Scientist: What surface does this antibody Fv cover on its target, small nuclear ribonucleoprotein G from leotiomyceta?

The target is: MPQAQPELKKYLEKRVLVQLNGSRKVLGVLRGYDVYLNIVLEDAVEERSGGERIPIGMVVIRGNAVVMLEALDRIAGDDKGGR

The starting design is: VH: QVQLQQSGAELVKPGASVKLSCKASGYTFTSHFMYWVKQRPGQGLEWIGEIDSDGGKTNFNEKFKSKATLTVDKSSSTAYMQLSSLTSEDSAVYYCTRLGSFGYWGQGTLVTVSA VL: DIQMTQSPASLSVSVGETVTITCRASENVRIYLAWYQQKQGKSPQLLVYATDYLGDGVPSRFSGSGSGTQYSLKINSLQSEDFGSYYCQHSYKNPWTFGGGTKLEIK

The predicted pose of the binder on its target:
């Protein structure tokens, strides 16, 4: 973790998988974020706790609901050929 | 429409070098890595390496580290791969691609190394 | 390097049948498994990423599944345009590797 807050600039335009509270997940293209980690996803798909996947279009996710965010595309600054 | 347009077929002699190009359009070139993949006839696909189009930083499959050099020209949205010290083992189709969740590929460039 | 072992190497099937192609990784690759289709003389095209998400515009008769070291691609109700070669590929760590391919032919 960086000192003050995570830097999401490298994740812009990448497809990300976002884990939310309650074992829910959202997959989408990161289009925006702010310092509170509120994020905007485009072409988003929500996976509910029962495994059903629902297209939800463009969505704003409140930062306090986010448990983890994972890139599914290569991001700059990672020094391995893996993740 | 995203397009990756690759340069034409090359017929070259052993020991020479060749530089292949891949011109990108329809997206922000500097926002995504470019990848290169080799395919020999009757054989599978091999990942050669990647280049960050924004800073030129590269990462290679160790097998190709001394064979391939990757560069980009941001002003023309073009990626390049130079293959050096060519042998018959380098005869293949070479693809540029934005691997990952978007899945865009160039049309491939055939390189034939012949004495 | 992570070895990707595909099976079968080839299949001969009829239009309308359901097929399953498998891919075994020598190490856990988690969700970072993709499937590509390559028709004769053409570039590969993405079918599935992140194990079971369909690429843009890919018909719903394709589906991916798996976890850990075992993954599958299923094609329901095969269409004539589905014949060609199929490759799995991991993006878990360097080097990214492809399976040896599965050639799907008309019976």
């Amino acid at each position: 973790m960086p000192q003050a807050q995570p830097e999401l600039k490298k994740y812009l335009e990448k497809r990300v998988l976002v884990q939310l509270n309650g074992s829910r997940k959202v997959l989408g293209v990161l289009r925006g974020y702010d310092v509170y980690l509120n994020i905007v996803l485009e072409d988003a798909v929500e996976e509910r706790s029962g495994g059903e996947r629902i297209p939800i279009g463009m969505v704003v996710i409140r930062g306090n609901a986010v448990v983890m965010l994972e890139a599914l595309d290569r991001i700059a600054g990672d020094d391995k050929g893996g993740r | 429409q995203v397009q990756l347009q690759q340069s034409g077929a090359e017929l070259v002699k052993p020991g020479a070098s060749v530089k292949l190009s891949c011109k990108a359009s329809g997206y922000t070139f500097t926002s995504h890595f470019m990848y290169w993949v080799k395919q020999r006839p009757g054989q599978g696909l091999e990942w050669i390496g990647e280049i960050d189009s924004d800073g030129g930083k590269t990462n290679f499959n160790e097998k190709f580290k001394s064979k391939a050099t990757l560069t980009v020209d941001k002003s023309s949205s073009t990626a390049y791969m130079q293959l050096s010290s060519l042998t018959s083992e380098d005869s293949a189709v070479y693809y540029c691609t934005r691997l990952g969740s978007f899945g865009y590929w160039g049309q491939g460039t055939l390189v034939t190394v012949s004495a | 390097d992570i070895q990707m072992t595909q099976s079968p190497a080839s299949l001969s099937v009829s239009v309308g049948e359901t097929v399953t192609i498998t891919c075994r990784a020598s190490e856990n690759v988690r969700i970072y498994l993709a499937w590509y289709q390559q028709k004769q003389g053409k570039s590969p095209q993405l079918l599935v990423y992140a194990t079971d998400y369909l690429g843009d515009g890919v018909p719903s008769r394709f589906s991916g599944s798996g976890s850990g070291t075992q993954y599958s691609l299923k094609i329901n109700s095969l269409q004539s345009e589905d014949f060609g070669s199929y490759y799995c590929q991991h993006s878990y760590k360097n080097p990214w590797t492809f399976g040896g391919g599965t050639k799907l032919e008309i019976k």

Colleague: It covers strands bearing charged and hydrophobic side chains, plus the C-terminal tail. These structures and binding outcomes are all predictions, with no measurements behind them. HC and LC mark the binder's heavy and light chains, and unlabelled residues are the target's. Numbering runs sequentially along each chain.

Scientist: What does LC D52N/Y92F do? LC Asp52 forms a salt bridge with Arg53, and LC Tyr92 grazes Gly82 and Arg83.

Colleague: Predicted binding is essentially unchanged, so the start remains the running best. LC Asn52 hydrogen-bonds to Arg53, perhaps compensating for the salt bridge, while LC Phe92 brushes Lys80 and Gly81.

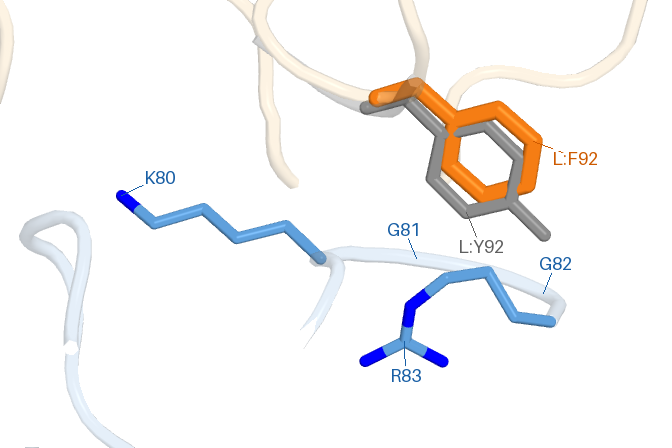
LC Y92F near Lys80 through Arg83, with the old side chain gray, the new one orange and target residues blue. Each close-up shows one of several predicted models, with close polar atoms joined by dashes; the description keeps to bonds found in a majority of the models.

Scientist: And HC S31M with LC S91L? HC Ser31 has a backbone hydrogen bond to Lys14, and LC Ser91 just reaches Arg83.

Colleague: That pair is predicted to impair binding severely. No reliable complex emerges, so neither edit can be singled out.

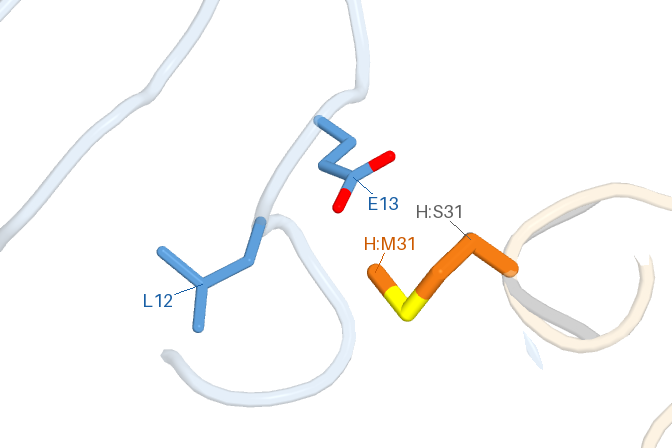
HC S31M overlaid on the earlier pose, near Leu12 and Glu13.

Scientist: What about LC Y32W/K93N? LC Tyr32 hydrogen-bonds to Glu70 and rests against Arg83, while LC Lys93 skims Gly81 and Gly82.

Colleague: It is expected to reduce affinity sharply, and the binder's placement becomes uncertain. Losing the tyrosine hydroxyl may contribute.

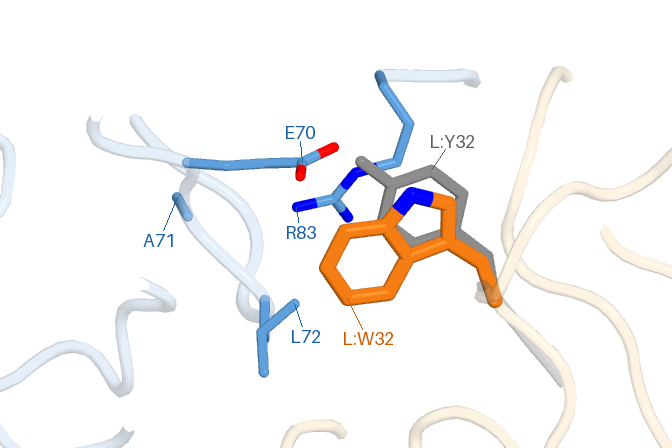
LC Y32W overlaid near Glu70, Leu72 and Arg83.

Scientist: Suppose HC S101V joins LC Y32F/Y53F. HC Ser101 hydrogen-bonds to Arg15 and Asp73, LC Tyr32 to Glu70, and LC Tyr53 lies against Leu27 and Arg53.

Colleague: This mutant is computed to be highly unfavorable, with no dependable arrangement. Each edit removes a hydroxyl, so lost hydrogen bonds are a plausible cause.

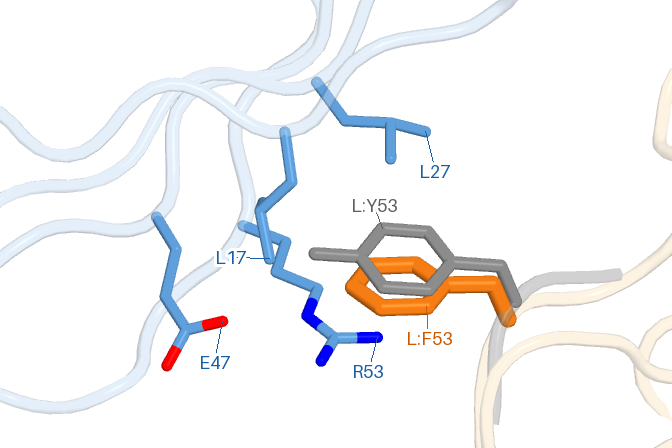
LC Y53F overlaid near Leu27, Glu47 and Arg53.

Scientist: How does HC F102L with LC Y49W fare? HC Phe102 contacts Arg15, Val29 and Asp73. LC Tyr49, in the framework, hydrogen-bonds to Arg15 and touches Leu27 and Leu72.

Colleague: Together they are predicted to impair binding greatly. The geometry is unresolved, but shrinking one neighbor of Arg15 while enlarging another could spoil the fit.

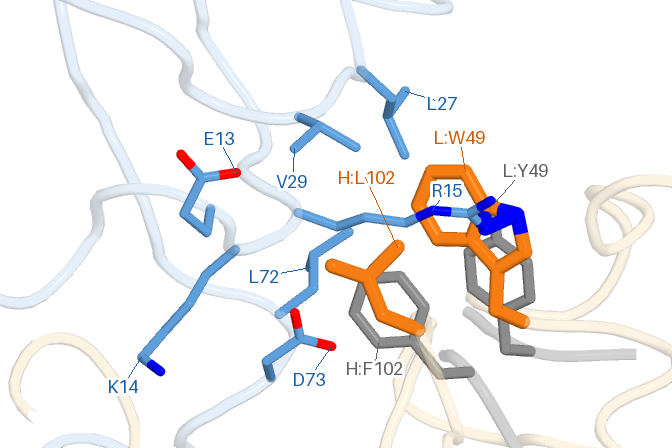
HC F102L and LC Y49W with Arg15, Leu27, Val29 and Leu72.

Scientist: LC Y32M/Y53L replaces the rings beside Glu70 and Leu27, respectively. What follows?

Colleague: Affinity is expected to fall steeply, and no trustworthy structure results. These nonaromatic side chains probably cannot reproduce tyrosine's flat face and polar tip.

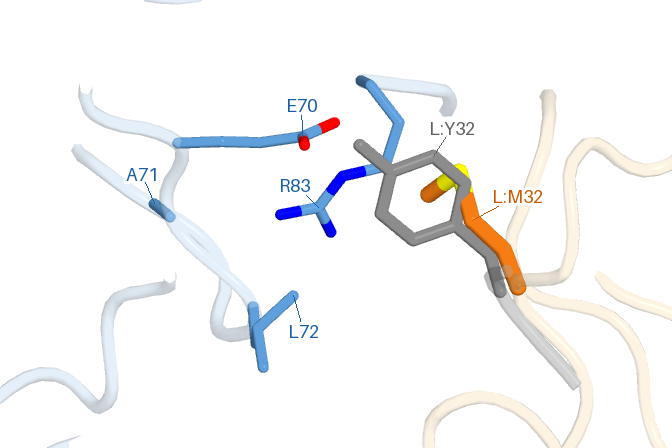
LC Y32M overlaid near Glu70, Leu72 and Arg83.

Scientist: What of HC D52G with LC Y49W? HC Asp52 lightly touches Ala76, and LC Tyr49 sits against Arg15.

Colleague: The combination is computed to be very unfavorable, without a settled binding mode. Both mutants containing LC Trp49 fare badly, which casts suspicion on its bulk without isolating it.

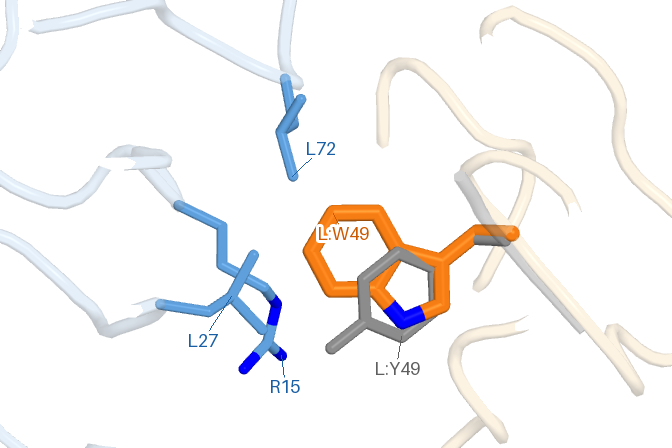
LC Y49W overlaid near Arg15, Leu27 and Leu72.

Scientist: And LC S91R/Y92F, where both original residues graze Arg83?

Colleague: It is predicted to impair binding heavily, leaving the contacts uncertain. LC Y92F is tolerated alongside LC D52N, so the likelier problem is a long, positive side chain near Arg83.

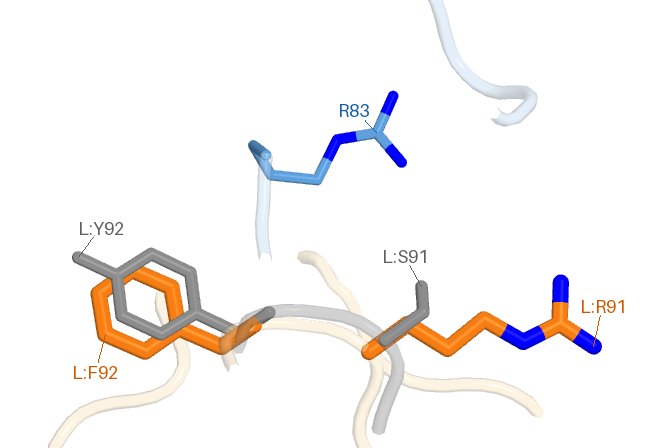
LC S91R/Y92F overlaid beside Arg83.

Scientist: Consider HC H32F with LC I31Y/S91D. HC His32 leans on Glu13, LC Ile31 brushes Glu70 and Leu72, and LC Ser91 brushes Arg83.

Colleague: Expected affinity stays about level, so the start is still the running best. HC Phe32 contacts Glu13 and Lys14, LC Asp91 gains a salt bridge and backbone hydrogen bond with Arg83, and LC Trp96 meets Arg74. LC Tyr31 has no lasting contact, so gains and losses may cancel.

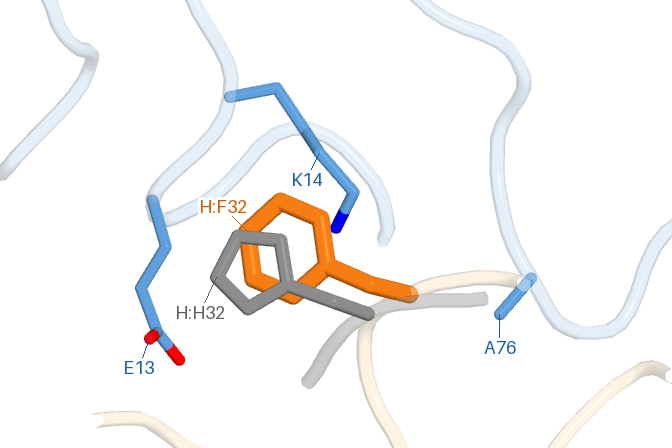
HC H32F with Glu13, Lys14 and Ala76.

Scientist: What happens with HC S101P and LC Y32T? The serine hydrogen-bonds to Arg15 and Asp73, the tyrosine to Glu70.

Colleague: They are expected to reduce affinity drastically, and the complex cannot be modelled confidently. Proline lacks both a hydroxyl and a backbone NH, and threonine may be too short to reach Glu70.

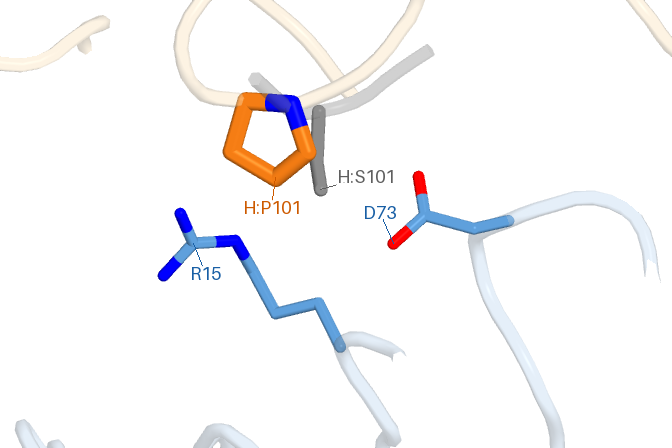
HC S101P overlaid near Arg15 and Asp73.

Scientist: How about HC S31R with LC K93T/W96L? HC Ser31 has its backbone bond to Lys14, while both LC residues skim Gly81 and Gly82.

Colleague: This mutant is predicted to improve binding greatly and becomes the running best. HC Arg31 keeps the backbone bond, lies along Leu12 and Glu13, and forms a salt bridge with Glu13. LC Thr93 hydrogen-bonds to the Lys80 backbone, and LC Leu96 grazes Gly82. Arginine's reach and charge are a plausible explanation, though no edit is isolated.

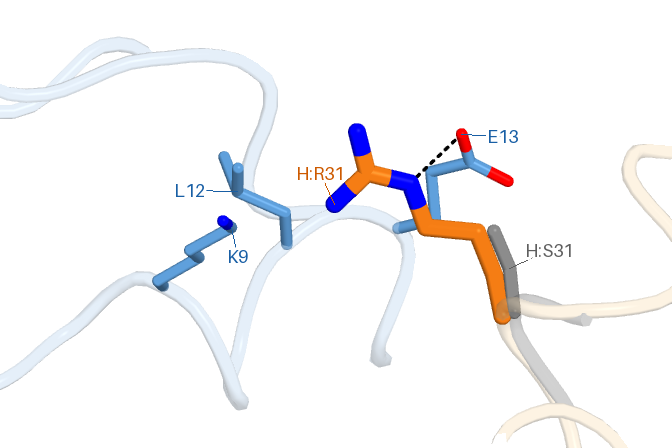
HC S31R with Lys9, Leu12 and Glu13.

Scientist: From there, what does HC R31Q/H32A do? Both existing residues contact Glu13.

Colleague: It is computed to be strongly unfavorable. HC Gln31 still touches Glu13 and bonds to Lys14, but lacks the salt bridge, and HC Ala32 hardly reaches Lys14. Hydrogen bonds also vanish from HC Thr28 to Glu13, and from HC Ser101 and LC Tyr49 to Arg15, suggesting wider loosening.

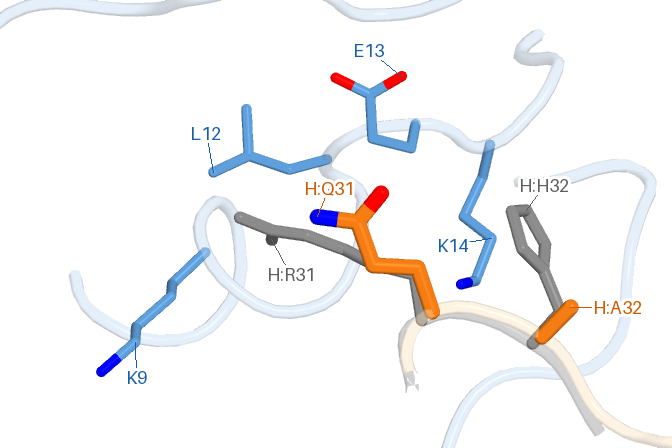
HC R31Q/H32A with Leu12, Glu13 and Lys14.

Scientist: And HC S53A with LC T93K? HC Ser53 has no stable contact, and LC Thr93 bonds to the Lys80 backbone.

Colleague: The pair is expected to enhance affinity and is carried forward. The restored LC Lys93 rests against Lys80, LC Tyr32 gains contact with Leu72, and HC Ala53 stays unengaged. The threonine's hydrogen bond seems dispensable, but the source of the gain is unclear.

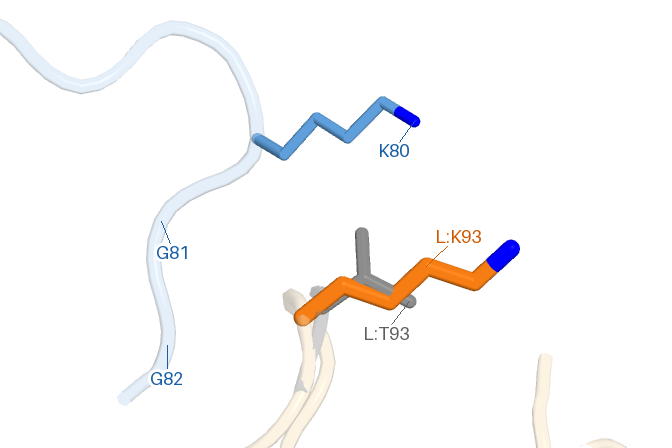
LC T93K with Lys80, Gly81 and Gly82.

Scientist: Take HC L99W with LC Y32W/K93R. HC Leu99 has no regular partner, LC Tyr32 now hydrogen-bonds to Glu70 and Arg83, and LC Lys93 touches Lys80.

Colleague: These edits are predicted to impair binding substantially. LC Trp32 touches Leu72 and Arg83 without those hydrogen bonds, LC Arg93 only skims the tail, and HC Trp99 finds no steady partner. LC Asp56 gains a salt bridge with Arg15, but LC Arg30 loses one with Glu70, and packing against Leu27 and Leu72 thins. Again, the tyrosine's hydroxyl may matter.

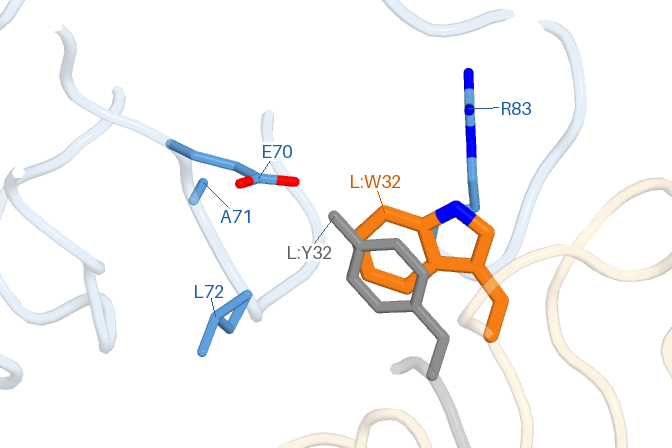
LC Y32W with Glu70, Leu72 and Arg83.

Scientist: What about HC R31N with LC Y53E/K93Q? HC Arg31 pairs with Glu13, LC Tyr53 contacts Leu27 and Arg53 and hydrogen-bonds to Glu47, and LC Lys93 meets Lys80.

Colleague: That set is expected to reduce affinity markedly, with no convincing placement. Possible causes include removing the Glu13 salt bridge and putting negative charge near Glu47.

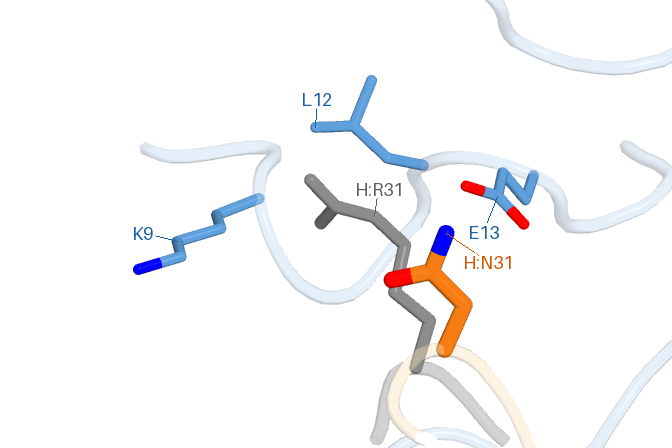
HC R31N overlaid near Lys9, Leu12 and Glu13.

Scientist: And HC G100D with LC G55A? HC Gly100 brushes Asp73, while LC Gly55 has no consistent contact.

Colleague: This mutant is computed to be favorable and becomes the running best. HC Asp100 presses against Asp73 despite their like charges, and LC Ala55 remains unengaged. HC His32 gains a hydrogen bond to Glu13, while LC Tyr32 loses packing against Glu70. The contacts don't readily explain the gain, though replacing glycines might stiffen the loops.

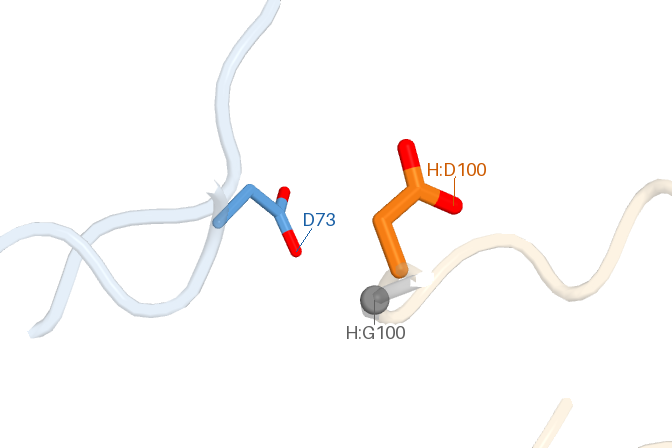
HC G100D beside Asp73.

Scientist: Which design is best overall?

Colleague: That last one, predicted to bind far better than the start, with a confidently modelled interface. It carries HC S31R/S53A/G100D and LC G55A/W96L: VH: QVQLQQSGAELVKPGASVKLSCKASGYTFTRHFMYWVKQRPGQGLEWIGEIDADGGKTNFNEKFKSKATLTVDKSSSTAYMQLSSLTSEDSAVYYCTRLDSFGYWGQGTLVTVSA VL: DIQMTQSPASLSVSVGETVTITCRASENVRIYLAWYQQKQGKSPQLLVYATDYLADGVPSRFSGSGSGTQYSLKINSLQSEDFGSYYCQHSYKNPLTFGGGTKLEIK

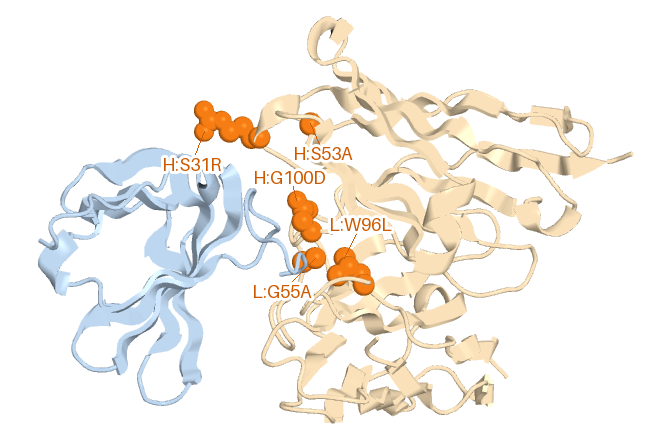
The final complex, with the target pale blue, the binder pale orange and side chains differing from the start as orange spheres.

Scientist: So what does this target want from a binder?

Colleague: The predictions favor a long, positive side chain at HC position 31, engaging Glu13 alongside HC Thr28 and HC His32. They favor small, polar HC Ser101 between Arg15 and Asp73, with aromatic HC Phe102 and LC Tyr49 around Arg15. LC Tyr32 and LC Tyr53 each combine packing against a leucine with a hydrogen bond to a glutamate. Salt bridges join HC Glu50 to Arg74, HC Lys57 to Asp79, LC Arg30 to Glu70 and LC Asp52 to Arg53, although asparagine seems acceptable at that last position.

The predictions discourage replacing those tyrosines or HC Ser101, giving up HC Arg31, or putting leucine or arginine at LC position 91. Every mutant combines edits, so these preferences for individual positions remain inferences.